The target is a Streptomyces protein containing a TetR-like C-terminal domain. Its site is a largely helical surface where aromatic and aliphatic side chains lie alongside several charged ones.

Target sequence: AARAEVAKSTIYRWWKSKAPLVMDAYRTVVEHRMPDADTGTVAGDLTAFAAALYGVSAHPLRVLTLRGLMAEAQLDPAFAEPFQVWVESRRAVVLALLARGVDRGELPVDADLEAATDQLFGLFWYRLLVGHRELDPAEVPDHVELLLHGLRAERRP

The starting binder is a 77-residue miniprotein that meets this surface mainly through two helices.

Starting sequence: GKLSKKELKKMDEFIGRALKRVLKELFKEDVREELEDDDDFSDEELEELIEELVKELEKIMDKHFKEAREKYKDYPY

Modelled complex:
């Protein structure tokens, strides 16, 4: 009886302390939307997006959830398609902001927007999954400039 | 490109499963840490207790995730 009451108390105390963080992580991961800022420049828009993306690193339960999501997608074929659909919804935000940059004349009409999008998310997932280097928001301006420098070329060989 | 209702349901189940896996492991770690110096438990008794507690925690998580799904099913994405 005493062990049963201690066990119940432990579970409820643990859950009560974690519940706000759990529900935050659940909602954040379930929502496929990322910031869709329209600052008037592609650099501003991409910076806002990347800062939000890297900001995940400040939330340990969100990080663990995203790692778990990737692991489930690799191990269970039933989740490969839902995972890809979820990933595509997030990529669409970046593709749209880059397309606005093309429309405004900030990027060449022949810029490889798909490759740029893959480079952005590739760095994110690589660091998130392996954990070898932090997703530091302070690096966002340099990372954005590096990416846009390659896209701003007016000529192709 | 919007997710269909069926795709959203599958994605929700997928996220819930991944999150539950993470939470079970975090819970086990916290219980072990809290009880590591408790002389009332052999190692085998502690692991048996943890397994029982995880089963109860999972029921709690399933209830809350179900309630969250019903509450937010009509909200925009």
């Amino acid at each position: 009886a005493a062990r049963a009451e201690v066990a119940k108390s432990t579970i409820y105390r643990w859950w009560k302390s974690k519940a706000p963080l759990v529900m935050d992580a659940y909602r954040t991961v379930v929502e496929h939307r990322m910031p869709d800022a329209d600052t008037g420049t592609v650099a501003g828009d991409l910076t806002a997006f990347a800062a939000a993306l890297y900001g995940v690193s400040a939330h340990p339960l969100r990080v663990l959830t995203l790692r778990g999501l990737m692991a489930e997608a690799q191990l269970d074929p039933a989740f490969a398609e839902p995972f890809q659909v979820w990933v595509e919804s997030r990529r669409a935000v970046v593709l749209a902001l880059l397309a606005r940059g093309v429309d405004r004349g900030e990027l060449p009409v022949d810029a490889d927007l798909e490759a740029a999008t893959d480079q952005l998310f590739g760095l994110f997932w690589y660091r998130l999954l392996v954990g070898h280097r932090e997703l530091d928001p302070a690096e966002v301006p340099d990372h954005v400039e590096l990416l846009l420098h390659g896209l701003r070329a007016e000529r192709r060989p | 490109g919007k997710l269909s209702k069926k795709e959203l349901k599958k994605m929700d189940e997928f996220i819930g499963r991944a999150l539950k896996r993470v939470l079970k492991e975090l819970f086990k770690e916290d219980v072990r840490e809290e009880l590591e110096d408790d002389d009332d438990f052999s190692d085998e008794e502690l692991e048996e207790l943890i397994e029982e507690l995880v089963k109860e925690l999972e029921k709690i998580m399933d209830k809350h995730f179900k309630e969250a799904r019903e509450k937010y099913k009509d909200y925009p994405y």

All structures and changes in binding described here come from computation, not from experiment. Each design is made from the best sequence so far, called the parent, and replaces it only if the modelled interface improves.

## Design 1: positions 18 and 27

Changing alanine 18 to tyrosine and phenylalanine 27 to valine is predicted to be damaging. In the parent's first helix, Ala18 lies against target Gly68 and Leu69, and Phe27 against target Ile11 and Trp14. The variant cannot be placed reliably, so crowding at 18 and lost packing at 27 are only possible explanations.

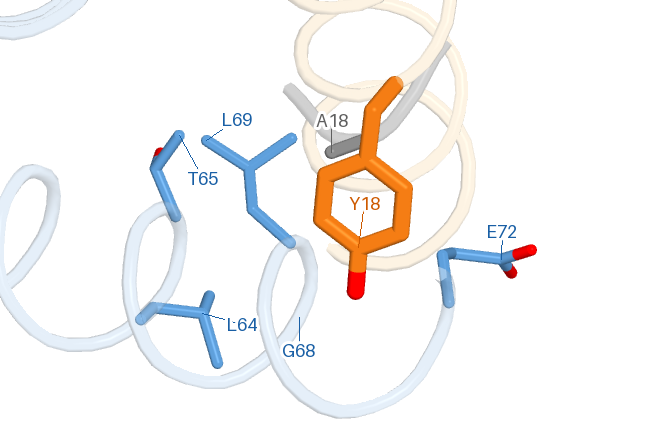
Alanine 18 (gray) to tyrosine (orange), with target Leu64, Gly68, Leu69 and Glu72 in blue. Throughout, dashed lines are the polar contacts of just the one model drawn; some don't hold up in repeat predictions, and the text doesn't count them.

## Design 2: positions 7 and 41

Glutamate 7 to tryptophan, with phenylalanine 41 to tyrosine, is predicted to be tolerated, without gain. Position 7 trades a like-charge approach to target Glu81 for packing against Val85, while loop position 41 loses its contact with target Arg3. The two effects may cancel.

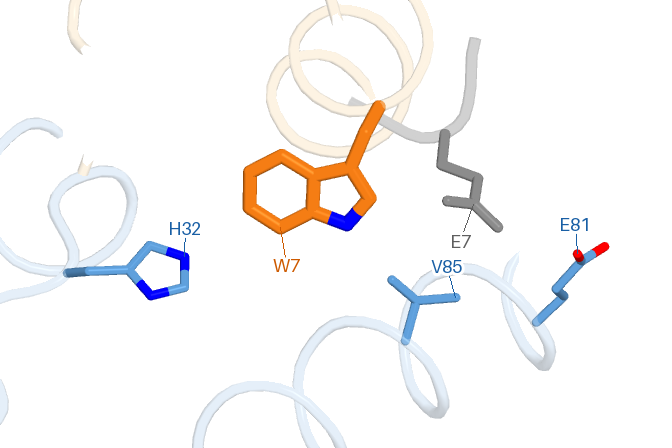
Glutamate 7 to tryptophan, with target His32, Glu81 and Val85.

## Design 3: position 77

Tyrosine 77 to isoleucine leaves predicted binding essentially unchanged. The binder's terminal tyrosine rests on target His32 and Arg33, whereas isoleucine only grazes His32, suggesting that the ring contributes little.

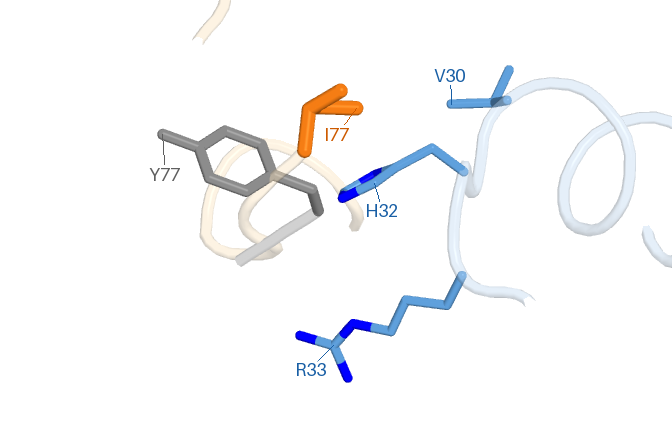
Tyrosine 77 to isoleucine, with target Val30, His32 and Arg33.

## Design 4: position 17

Arginine 17 to glycine is predicted to be tolerated. The first helix gives up salt bridges to target Glu72 and Asp76 and packing against Phe79. New contacts elsewhere, including binder Met11 with target Val85, may compensate, but the parent stays.

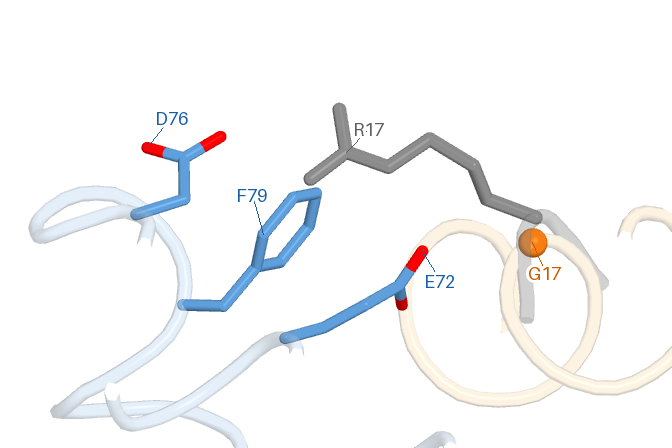
Arginine 17 to glycine, with target Glu72, Asp76 and Phe79.

## Design 5: position 11

With methionine 11 to leucine, the modelled interface neither improves nor deteriorates. This first-helix position keeps its contact with target Trp86 and exchanges Leu69 and Pro82 for His32. Hydrophobic side chains of similar size appear to serve about equally.

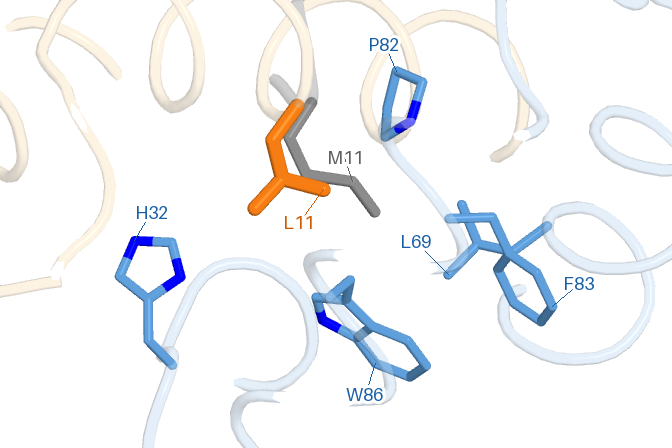
Methionine 11 to leucine, with target His32, Leu69, Pro82 and Trp86.

## Design 6: position 53

Leucine 53 to alanine, in the second helix, is predicted to be neutral. The shorter side chain loses target Ala7 but still reaches Ile11, which may be enough to maintain this part of the interface.

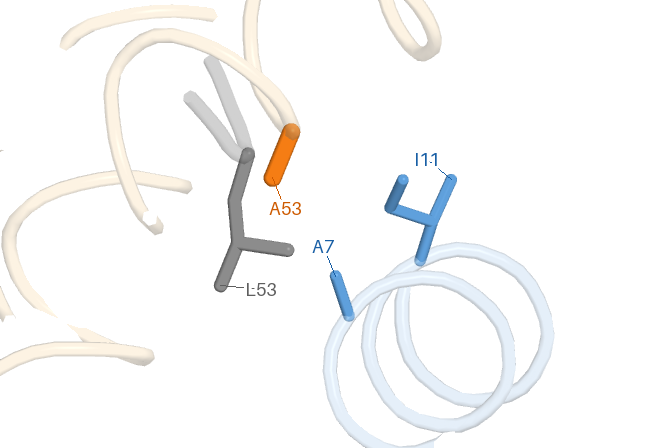
Leucine 53 to alanine, with target Ala7 and Ile11.

## Design 7: positions 22 and 41

Together, valine 22 to isoleucine and phenylalanine 41 to aspartate are predicted to stabilize the complex. Binder Ile22 touches target Leu64, as valine does, while binder Asp41 replaces packing against target Arg3 with a salt bridge. Binder Leu49 also gains contact with that arginine. Charge pairing is a plausible cause, although neither substitution is tested alone. Both are carried forward.

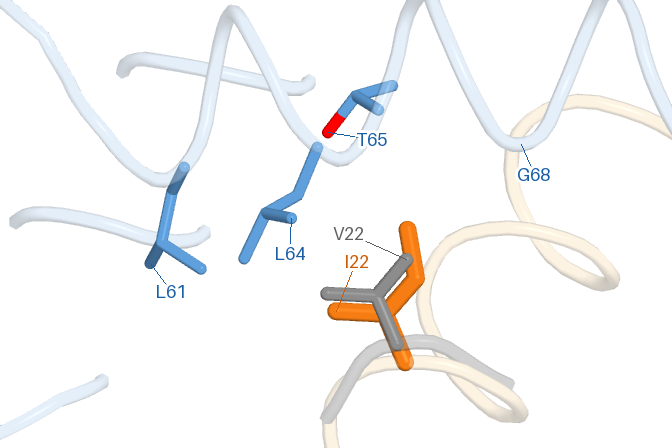
Valine 22 to isoleucine, with target Leu61, Leu64, Thr65 and Gly68.

## Design 8: position 12

Aspartate 12 to leucine is predicted to be advantageous. The parent's aspartate, in the first helix, hydrogen-bonds to target Tyr26. With leucine, a backbone hydrogen bond to that tyrosine is present, and the side chain lies against both its ring and target Val30. A nonpolar group probably suits this patch better than a carboxylate, which is costly to remove from water. This design becomes the parent.

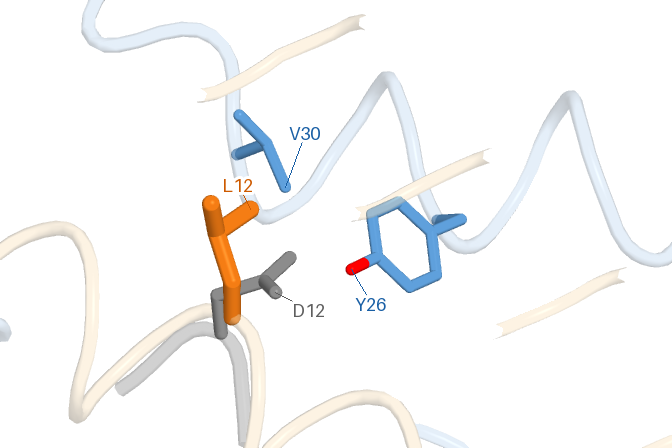
Aspartate 12 to leucine, with target Tyr26 and Val30.

## Design 9: positions 19 and 57

Leucine 19 to glutamine and leucine 57 to glutamine are together predicted to destabilize the complex severely. In the parent, Leu19 of the first helix meets target Tyr26 and Thr65, and Leu57 of the second meets target Ile11 and Trp14. No dependable binding arrangement emerges for the variant. Polar amides are probably poor partners for these largely nonpolar surfaces, but the loss cannot be assigned to either position.

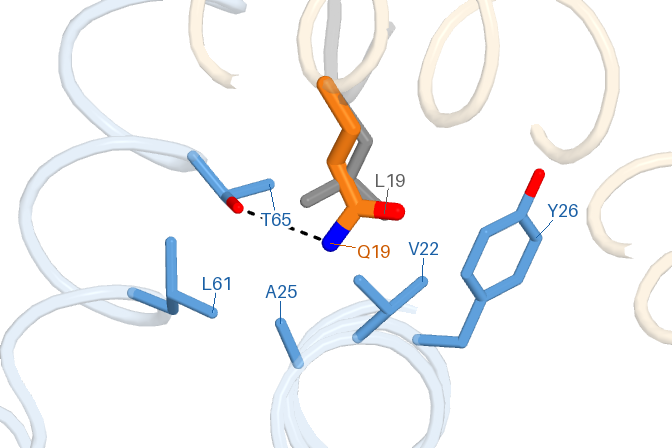
Leucine 19 to glutamine, with target Val22, Tyr26, Leu61 and Thr65.

## Design 10: positions 11 and 77

On changing methionine 11 to phenylalanine and tyrosine 77 to isoleucine, the modelled interface improves. In this parent Met11 touches only target Trp86, whereas the aromatic ring also reaches Val29 and Pro82. Binder residue 77 moves from target His32 to Val30 and Trp86. The neutral result of design 3 points toward phenylalanine as the cause, but isoleucine now makes different contacts and may also help. Both substitutions are kept.

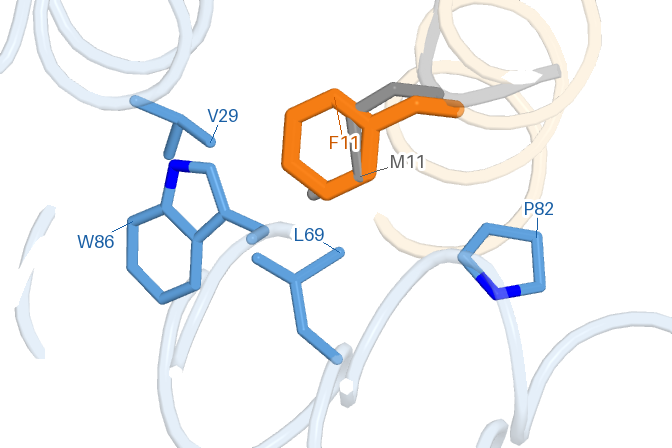
Methionine 11 to phenylalanine, with target Val29, Leu69, Pro82 and Trp86.

## Design 11: positions 3 and 53

Leucine 3 to methionine, combined with leucine 53 to methionine, is predicted to be advantageous. In the binder's opening loop, Met3 extends from target Val85 to Pro82 and Trp86. Binder Met53 adds target Thr10 to Ala7 and Ile11. Longer, flexible side chains may follow these surfaces more closely, outweighing a lost contact between binder Leu49 and target Arg3. The pair passes into the parent.

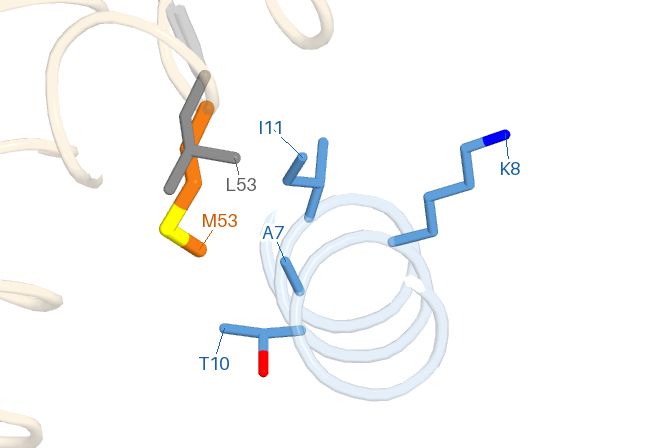
Leucine 53 to methionine, with target Ala7, Thr10 and Ile11.

## Design 12: position 7

Glutamate 7 to glutamine makes no appreciable difference to predicted binding. A hydrogen bond to target Glu81 replaces the close approach of two negative charges. As in design 2, removing this repulsion brings no net benefit, perhaps because water already screens it. The binder retains Glu7.

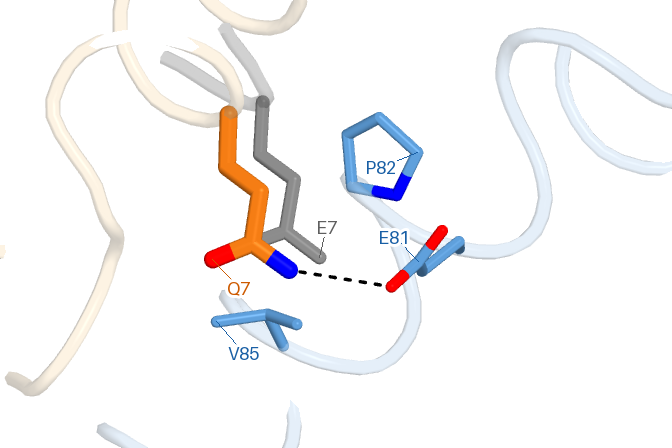
Glutamate 7 to glutamine, with target Glu81, Pro82 and Val85.

## Design 13: position 21

With arginine 21 to tryptophan, the modelled interface deteriorates. The arginine forms a salt bridge from the first helix to target Glu72, whereas tryptophan finds no consistent partner. A hydrogen bond between binder His64 and target Trp15 also disappears. Aromatic bulk seems unable to replace charge pairing here.

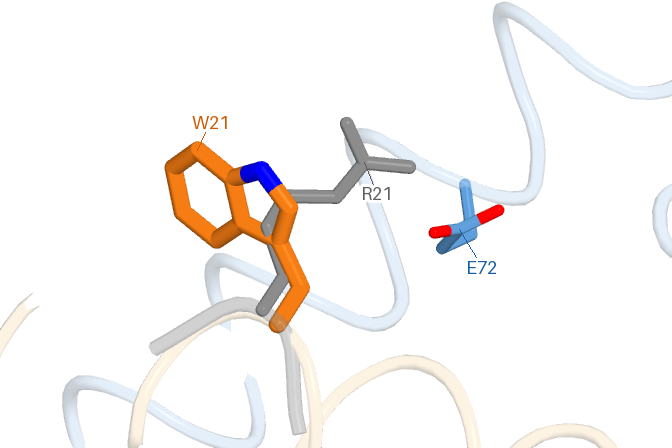
Arginine 21 to tryptophan, with target Glu72.

## Design 14: positions 17 and 22

Arginine 17 to tyrosine, with isoleucine 22 to valine, is predicted to be tolerated, and the parent stays. The tyrosine lies against target Glu72 and Phe79, replacing salt bridges to Glu72 and Asp76, and the valine still meets target Leu64. Taken with design 4, this suggests that the charge of binder Arg17 is dispensable.

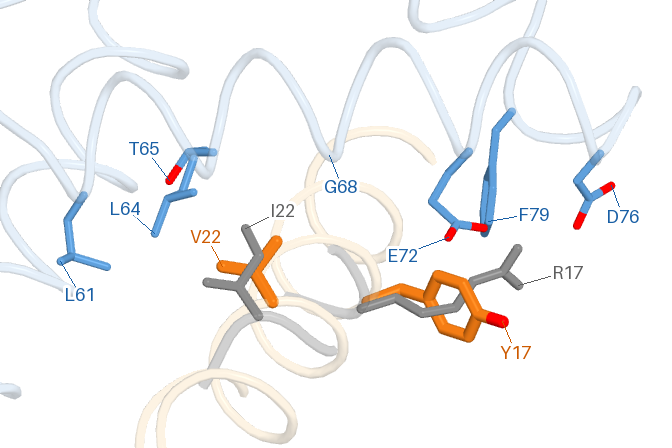
Arginine 17 to tyrosine and isoleucine 22 to valine, with target Leu64, Glu72, Asp76 and Phe79.

## Design 15: position 26

Leucine 26 to methionine is predicted to be neutral. Either side chain reaches from the first helix to target Trp14, so the added flexibility brings no new partner.

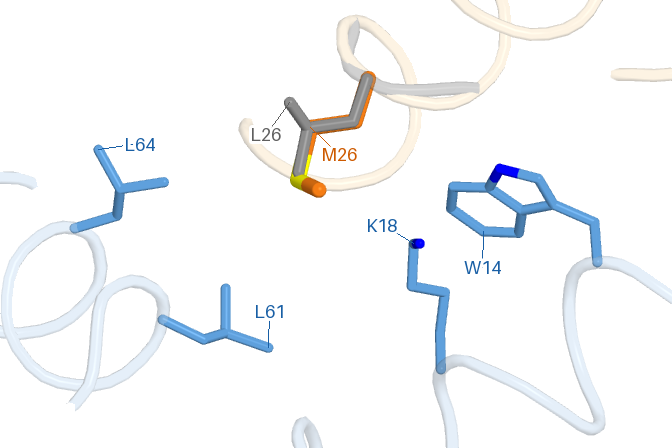
Leucine 26 to methionine, with target Trp14, Lys18, Leu61 and Leu64.

## Design 16: positions 12 and 21

Changing leucine 12 to alanine and arginine 21 to histidine is predicted to be highly damaging. Alanine scarcely reaches target Tyr26 and Val30, and histidine offers target Glu72 a hydrogen bond in place of a salt bridge. Designs 8 and 13 show that each position can matter alone, so both losses may contribute.

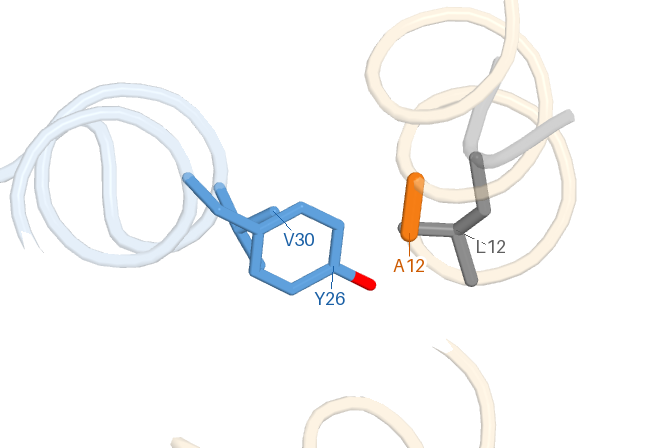
Leucine 12 to alanine, with target Tyr26 and Val30.

## Design 17: positions 14 and 27

With phenylalanine 14 to glutamine and phenylalanine 27 to tyrosine, the modelled interface deteriorates sharply. Binder Gln14 keeps target Phe79 but loses Asp76. Nearby, binder Arg17 loses its salt bridges and binder Ala18 leaves target Gly68. Because binder Tyr27 still meets target Ile11 and Trp14, the disturbance seems centred on position 14, although a cost from burying the new hydroxyl cannot be excluded.

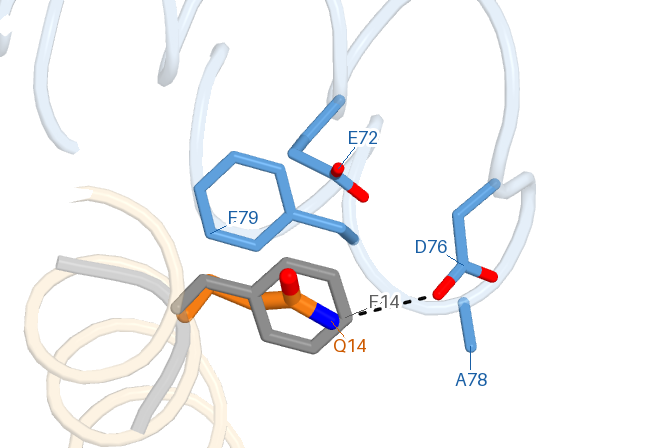
Phenylalanine 14 to glutamine, with target Glu72, Asp76, Ala78 and Phe79.

## The resulting binder

The best sequence is design 11, whose interface is confidently modelled and predicted to be far better than that of the starting binder. Its accumulated substitutions give Met3, Phe11, Leu12, Ile22, Asp41, Met53 and Ile77.

Final sequence: GKMSKKELKKFLEFIGRALKRILKELFKEDVREELEDDDDDSDEELEELIEEMVKELEKIMDKHFKEAREKYKDYPI

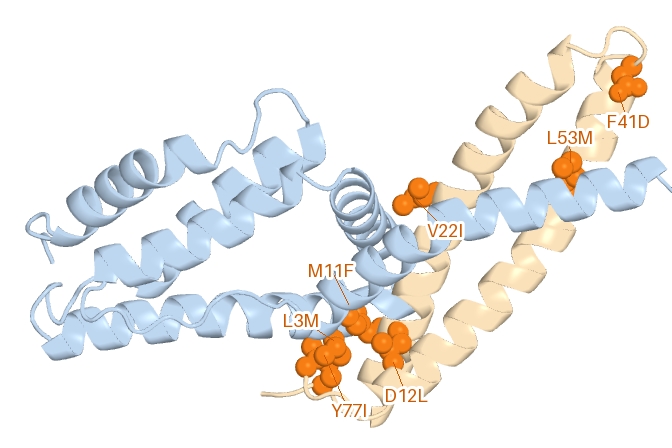
The final complex, with the target pale blue, the binder pale orange and side chains that differ from the start as orange spheres.

## What the target asks of a binder

The predictions favor broad hydrophobic coverage. The clearest case is leucine at binder position 12, against target Tyr26 and Val30, the only substitution advantageous on its own. Paired substitutions support phenylalanine at 11 and methionine at 3 around target Pro82 and Trp86, and methionine at 53 beside target Ile11. Binder Phe14, Leu19, Phe27 and Leu57 appear best kept large and nonpolar, and Ala18 small, although that evidence also comes from pairs.

Among charged positions, the predictions favor arginine at binder position 21, opposite target Glu72, while positions 7 and 17 are permissive. The case for binder Asp41 is weaker, since its salt bridge is absent from the final model. The changes to avoid, as modelled, are polar side chains at the nonpolar anchors, a very small or acidic residue at 12, bulk at 18 and loss of the positive charge at 21.